# Side-chain changes in a minibinder against glutamyl-tRNA amidotransferase

The target was glutamyl-tRNA amidotransferase from Marispirochaeta, or possibly one domain of it.

Target sequence: MPTVQEYQKQRMLIRKSDPRRADVLGLILDTAKKAAKEENRETTEADFIAAVKKQIKAMEKTVELVQANNGDTSSQVAEIAIMREYLPPMMSEKELNAAIDRILAEFPEEERIKKNQGKFMGRLKVLGDSVDMGMAARILSGKLG

Starting binder sequence: MSSSILDYIERSLSRILSLLEAGDVEGALREYRILRDRLMREYGGKLPPENEERFLRTIKVVERVIKASGEIDMRHIRRLKKMIYEAFRKALS

Predicted starting complex, target first:
Amino acid sequence: MPTVQEYQKQRMLIRKSDPRRADVLGLILDTAKKAAKEENRETTEADFIAAVKKQIKAMEKTVELVQANNGDTSSQVAEIAIMREYLPPMMSEKELNAAIDRILAEFPEEERIKKNQGKFMGRLKVLGDSVDMGMAARILSGKLG
Amino acid sequence: MSSSILDYIERSLSRILSLLEAGDVEGALREYRILRDRLMREYGGKLPPENEERFLRTIKVVERVIKASGEIDMRHIRRLKKMIYEAFRKALS
């Protein structure tokens, strides 16, 4: 995954050739830097990913407001698509199944029960933003009976 | 419809935007209520049905933008302000 500095360089390099992407990237970087500055530390890649997610949520709210005014949402939808490109790739269903199996294998078979599903979901959350938690819950539920 | 009401709307929306930039959501809501009350008094129930629908919808959207302002970047709020002004212009033309 590129560093925050590499994203900043990308933004500067594409400013004229792809101004929409440059604007989106600038918004993400500004958001990430503000979050880190509030804690008196350098901006991390985790701050960048959190900023991407925050900006997608904000843009989805903007889509709702544009729709409420019967406006054209195509610009906002395009910006959301660009933002999603900066998220880590999601695990495939096959990869997620394998990850769940590896986590379950760390526990005695008698602990692999639905009562413990929250514990296993917590372990999956540690793997980070590449995990679709809804898909994980469905797969895990099926494995635990 | 007089261009003076559109000038009033633009100035009112600009004041609201400035208040949001300053973080004064309550001030922005007060300005919204003044704007809404004047527009409803002068035009409420007096427009053709299609225009009335757009007019009422646009008034509601102003409040929603103000209340959502903490969740949306100011550059997007500025773009929403332009959309709102054009919607008023169309509704009152």

All structures and effects on binding described here were computed, and are plausible estimates rather than measurements.

## 1. D73->N + H76->M + R79->Q

In the starting binder, loop residue D73 lay against target L27. On binder helix 4, H76 touched target M59, while R79 formed a hydrogen bond to target S75 and a salt bridge to target E79. Following D73->N + H76->M + R79->Q, predicted affinity increased greatly.

N73 hydrogen-bonded to target Q55, M76 covered target A58 and M59, and Q79 only grazed the target. Binder R75 left target L27 and D30 to pair with E79. Methionine plausibly suited the nonpolar patch better than histidine, although the contributions could not be separated. This design became the template, the best so far and the basis for further changes.

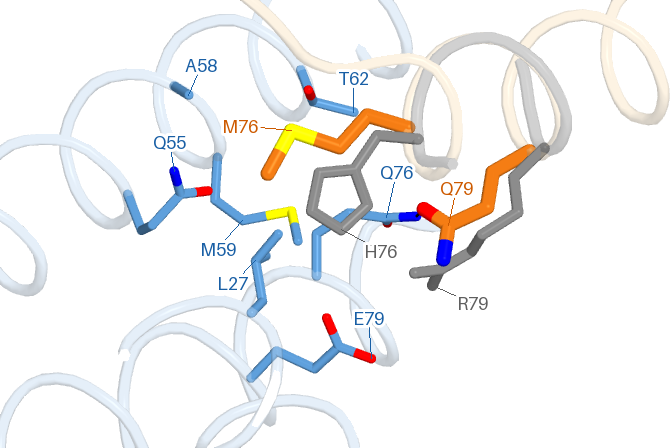
H76->M and R79->Q near target Q55, A58, M59 and E79, with old side chains in gray, new ones in orange and target residues in blue. Here and below, any dashes link polar atoms that lie close in one sampled model; only those that persist from model to model count as bonds in the text.

## 2. M76->L

Binder M76 rested on target A58 and M59. Our calculations indicated that M76->L strongly disfavored complex formation, and the template was kept. Leucine touched the same residues, so the contacts did not explain the loss. Its shorter, branched side chain may have fitted the patch less closely than flexible methionine.

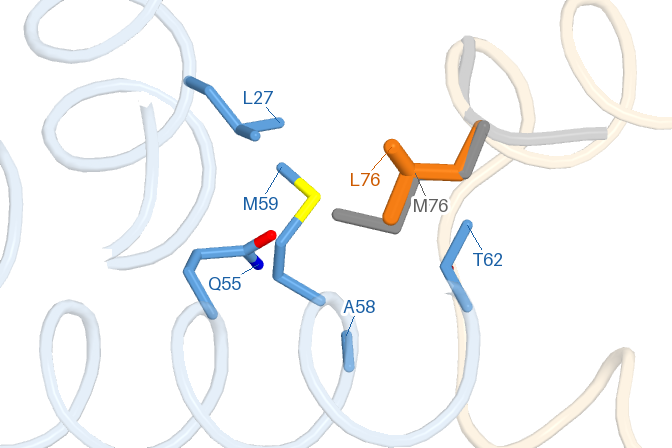
M76->L near target A58, M59 and T62.

## 3. R64->Y

On binder helix 3, R64 leaned against target L65. Following R64->Y, the target was predicted to be bound much more weakly than by the template. The variant could not be placed reliably on the target, which left the cause unclear, and the change was dropped.

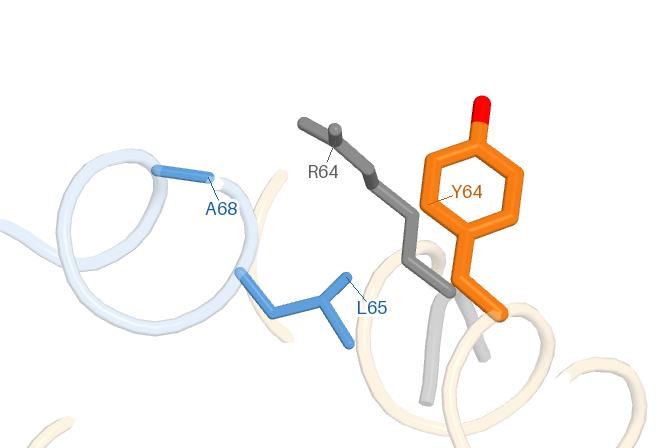
R64->Y beside target L65 and A68.

## 4. L35->M + A87->S

L35, on binder helix 2, had no lasting contact with the target, and A87, on helix 4, only brushed target N69. When L35->M + A87->S was introduced, the computed verdict for binding was improvement.

S87 hydrogen-bonded to target N69, and binder R57 gained a hydrogen bond to that residue's backbone, while binder R64 left target L65. M35 stayed out of steady contact. A small hydroxyl group meeting the asparagine amide was the likelier explanation, but neither change was tested alone. Both entered the template.

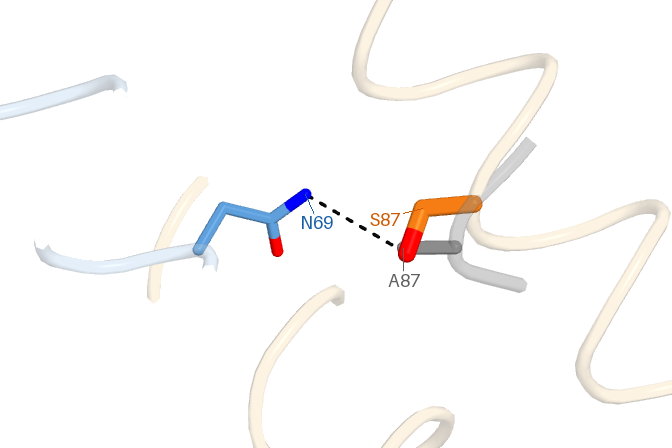
A87->S beside target N69.

## 5. V61->M

V61, on binder helix 3, sat against target A68 and N69. The prediction was that V61->M would compromise binding, so valine stayed. M61 touched target L65 and N69, but binder T58 and M83 lost their contacts with N69, and binder V65 lost its contact with L65. The longer side chain may have crowded its neighbours away from the target helix.

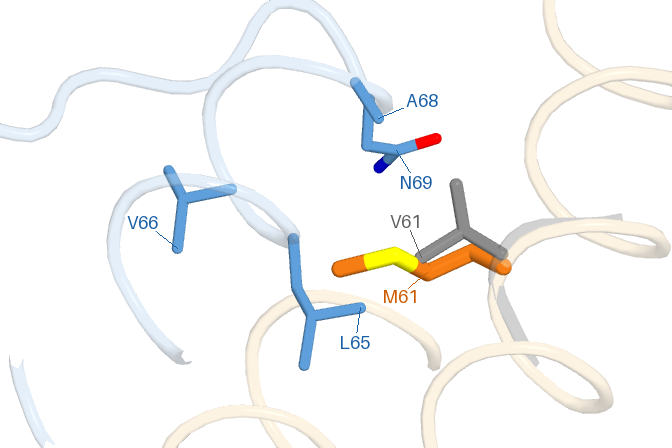
V61->M near target L65, A68 and N69.

## 6. I72->G + M76->N + Q79->R

Binder loop residue I72 lay on target A58 and K61, M76 covered target A58 and M59, and Q79 skimmed target M59, Q76 and E79. The predicted affinity of the I72->G + M76->N + Q79->R variant sank far below that of the template, which was retained.

The G72 backbone hydrogen-bonded to target Q55, N76 did so to target T62, and R79 paired with target E79. These polar contacts apparently could not replace the nonpolar packing around target A58 and K61, though no single change could be blamed.

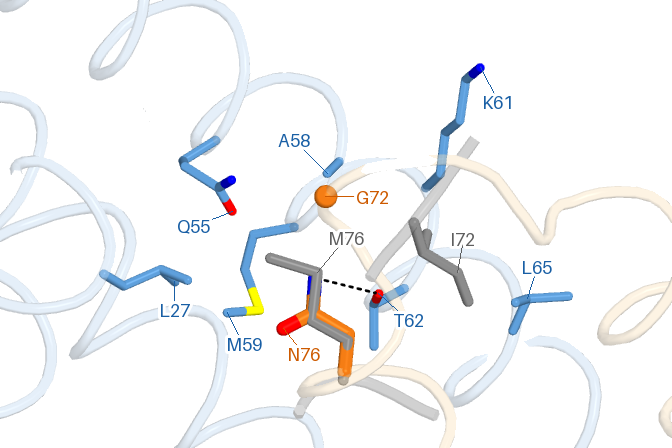
M76->N and I72->G near target Q55, A58, K61 and T62.

## 7. R75->L

On binder helix 4, R75 formed a salt bridge with target E79. Following R75->L, modelled affinity decreased sharply relative to the template, and the change was discarded. Leucine found no stable partner on the target, and binder R57 lost its hydrogen bond to the target N69 backbone. Leucine probably lacked both the reach and the polar group needed to engage the glutamate.

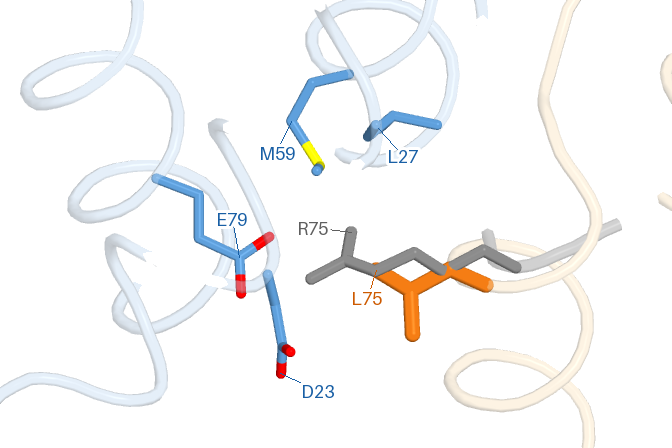
R75->L near target D23, L27 and E79.

## 8. R57->S + E71->V

On binder helix 3, R57 lay along target A68, N69 and N70 and bonded to the N69 backbone, while E71 formed a salt bridge with target K61. Our calculations indicated that R57->S + E71->V heavily disfavored the complex, so neither change was kept.

S57 made only a hydrogen bond to the target A68 backbone, and V71 touched target K61 without complementing its charge. The loss of the arginine's reach, of the salt bridge, or of both could have been responsible.

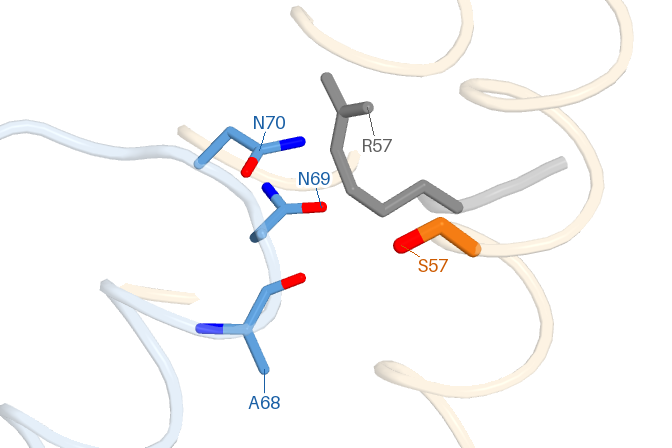
R57->S beside target A68, N69 and N70.

## 9. V61->N + Q79->K

Binder V61 contacted target A68 and N69, whereas Q79 made only glancing contact with target M59, Q76 and E79. Following V61->N + Q79->K, the target was expected to be bound far less well, and the template stood.

N61 hydrogen-bonded to target N69 and the A68 backbone, but binder R57 lost its hold on both residues. K79 merely grazed target S75. The asparagine may have displaced useful contacts in making its own, although the lysine could also have contributed.

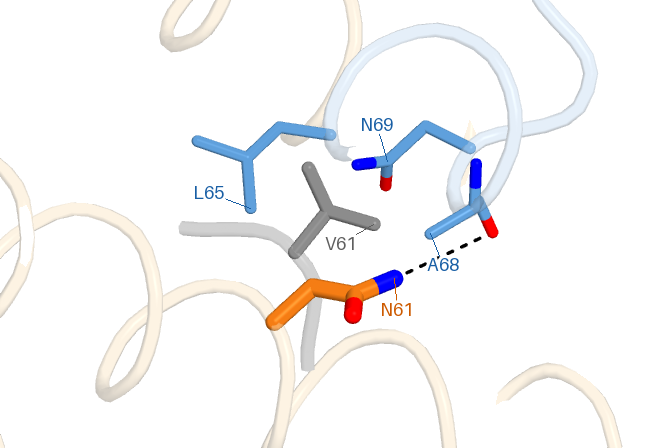
V61->N near target L65, A68 and N69.

## 10. Q79->R + R89->K

On binder helix 4, Q79 lightly touched target M59, Q76 and E79, and R89 had no persistent target contact. For Q79->R + R89->K, the computed verdict was severe impairment, and the template was unchanged.

R79 recovered its original bonds to target S75 and E79, yet binder M76 lost target A58, and binder R57 and E71 also lost contacts. Arginine might have competed with binder R75 for the glutamate and shifted the binder, but an effect of K89 was not excluded.

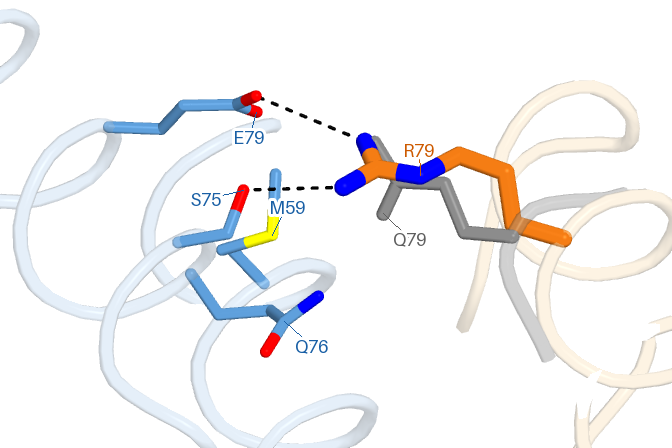
Q79->R near target S75, Q76 and E79.

## 11. M76->I

M76->I replaced the binder methionine lying over target A58 and M59. By the prediction, binding would probably be badly compromised, so methionine remained. I76 touched target M59 and T62 but not A58, and the salt bridge from binder E71 to target K61 disappeared. As with leucine, hydrophobicity seemed insufficient without a long, unbranched side chain.

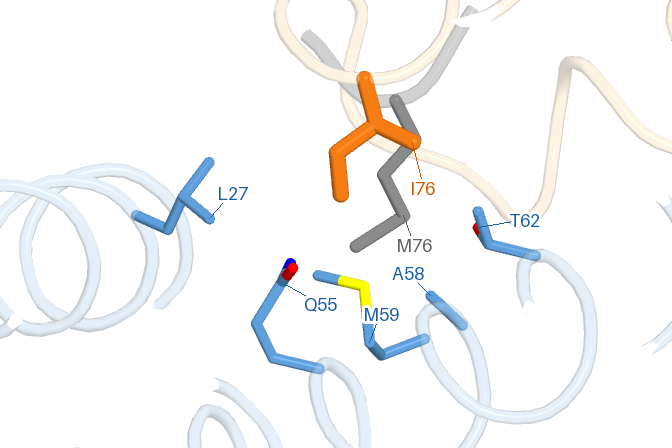
M76->I near target A58, M59 and T62.

## 12. V61->I

V61->I added a carbon to the binder side chain facing target A68 and N69. The variant's predicted affinity stayed about level with that of the template, which kept valine. I61 preserved both contacts and binder R64 regained target L65, while binder R57 and T58 lost their hydrogen bonds to target N69. The site appeared to tolerate a slightly larger residue branched like valine.

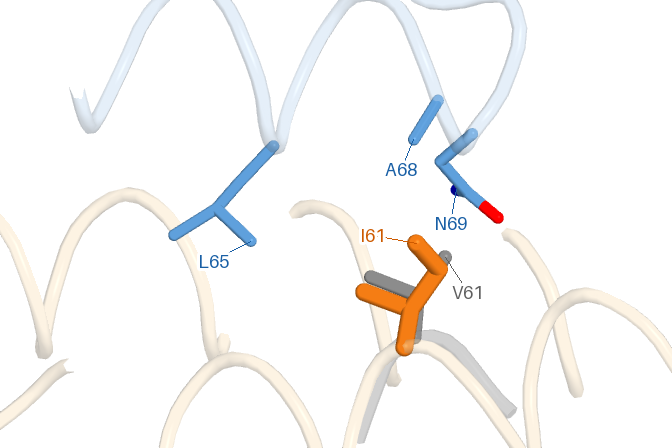
V61->I beside target L65, A68 and N69.

## 13. A68->G + E71->P + I72->M

Binder A68, E71 and I72 surrounded target K61, with E71 providing a salt bridge and I72 also reaching target A58. Following A68->G + E71->P + I72->M, computed affinity fell steeply, and none of the changes was adopted.

G68 and P71 scarcely reached the target, and M72 lay on target K61 and L65. Besides removing the salt bridge, the changes may have destabilized the end of helix 3, since glycine and proline are poor helix formers.

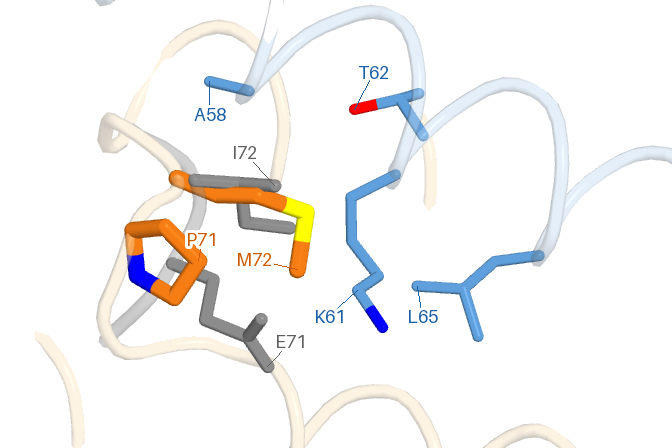
I72->M and E71->P near target A58, K61 and L65.

## 14. I72->R

Binder I72 rested against target A58 and K61. Our calculations indicated that I72->R greatly disfavored complex formation, and isoleucine was retained. No dependable arrangement of the complex emerged, so repulsion between arginine and target K61 remained only a conjecture.

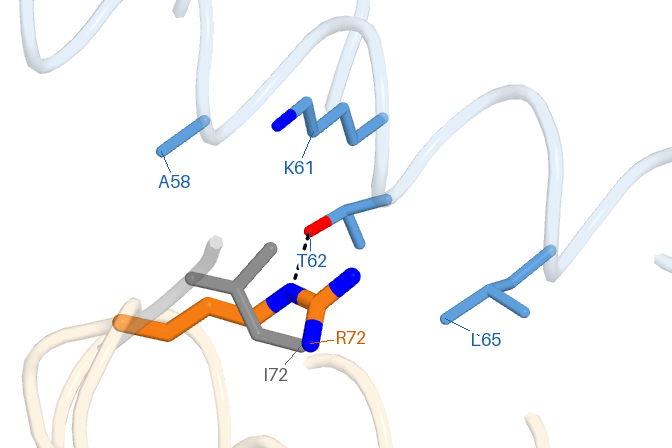
I72->R near target A58 and K61.

## 15. R75->Y

Binder R75 engaged the target through its salt bridge to E79. Following R75->Y, the target was predicted to be bound better than by the template, and this design took its place.

Y75 hydrogen-bonded to target E79 and lay against target D23, L27 and E79. Binder M76 additionally reached target Q55 and T62, and Q79 bonded to target Q76, although binder V65 and A68 lost packing contacts. Unlike leucine, tyrosine preserved a polar link to the glutamate, and the surface covered by its ring probably supplied the gain.

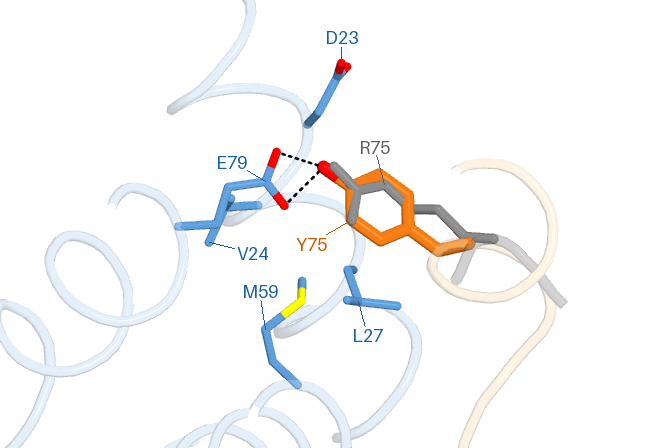
R75->Y near target D23, L27 and E79.

## 16. L80->F

L80, on binder helix 4, nestled against target T62 and L65. With L80->F introduced, the modelled verdict was a large impairment relative to the new template, so leucine stayed. F80 also reached target V66, but binder R57 and T58 lost their hydrogen bonds to target N69. The bulkier ring may have wedged the helices apart.

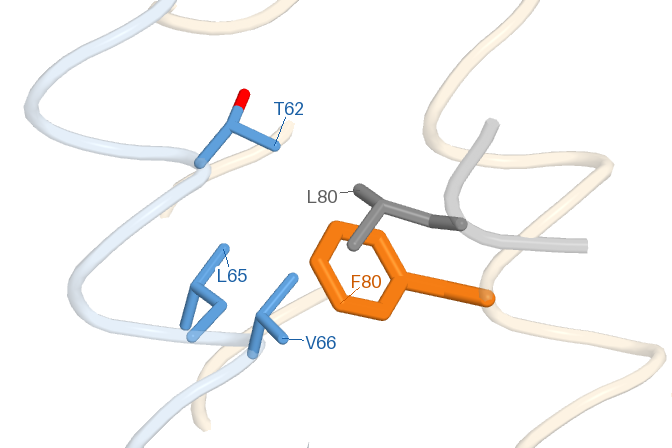
L80->F beside target T62, L65 and V66.

## 17. V61->A + V65->Y + I72->V

Binder V61 touched target A68 and N69, V65 grazed target L65, and I72 met target A58 and K61. The prediction was that V61->A + V65->Y + I72->V would weaken binding, and the template was kept.

Y65 packed against target L65 and bonded to its backbone. However, A61 lost target A68, V72 lost target A58, and binder T58, M83 and S87 lost contacts with target N69. The smaller residues may have left gaps, or the tyrosine may have displaced its neighbours.

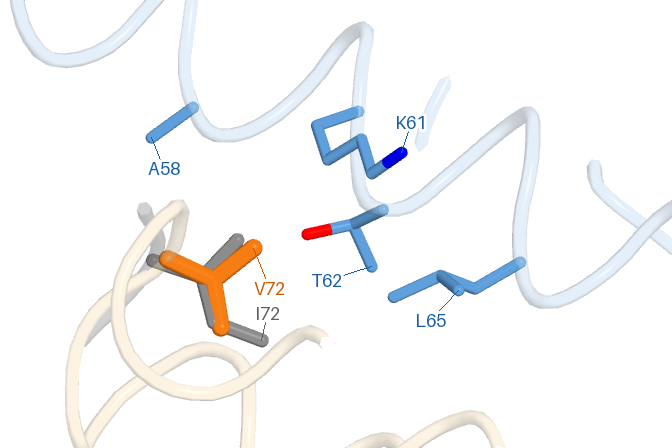
I72->V near target A58, K61 and L65.

## 18. E53->D + M76->F

E53, on binder helix 3, just reached target N70, while M76 covered target Q55, A58, M59 and T62. The predicted affinity of the E53->D + M76->F variant dropped far below the template's, and both changes were discarded.

D53 had no stable target contact. F76 exchanged target Q55 for L27, and binder Y75 lost target D23. A rigid ring plausibly fitted less well than methionine, although its effect was not isolated.

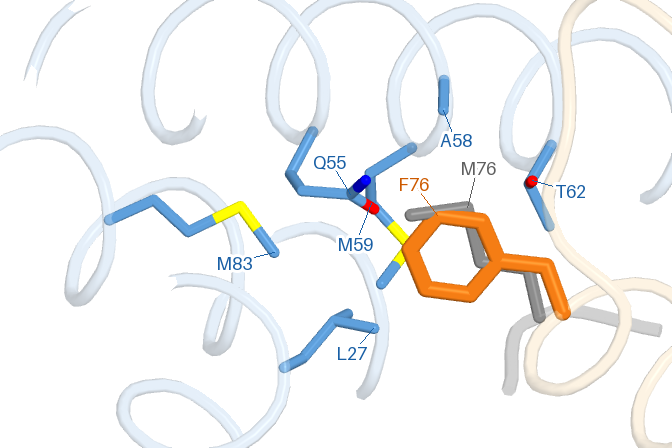
M76->F near target L27, A58, M59 and T62.

## The resulting binder and the target's preferences

The best design overall was design 15, which carried L35->M + D73->N + R75->Y + H76->M + R79->Q + A87->S and was predicted to bind far better than the starting binder.

Final sequence: MSSSILDYIERSLSRILSLLEAGDVEGALREYRIMRDRLMREYGGKLPPENEERFLRTIKVVERVIKASGEINMYMIRQLKKMIYESFRKALS

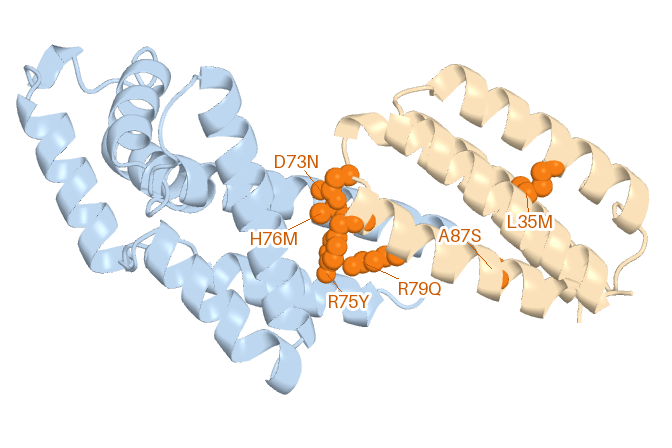
The whole final complex, with the target in pale blue, the binder in pale orange and side chains that differ from the start as orange spheres.

The predictions favored a closely fitted nonpolar centre. Binder position 76 was best served by flexible methionine over target Q55, A58, M59 and T62. Around it, binder I72 met target A58 and K61, L80 met target T62 and L65, and M83, which was never varied, met target V66 and N69. Position 61 accepted valine or isoleucine.

Polar contacts flanked this centre. At one end, the predictions favored a residue at binder position 75 able to bond to target E79, with tyrosine preferred to arginine, accompanied by the neutral amides N73 and Q79. At the other, binder R57, T58 and S87 hydrogen-bonded to target N69. Between them, binder E71 paired with target K61.

The predictions argued against leucine or isoleucine at binder position 76, phenylalanine at 80, methionine at 61, tyrosine at 64, arginine at 72 and leucine at 75. A positive charge at 79 and helix-breaking residues at 68 and 71 also fared poorly, though only in combined changes. New hydrogen bonds and salt bridges generally brought no predicted benefit when they came at the cost of the central packing or the contacts around target N69.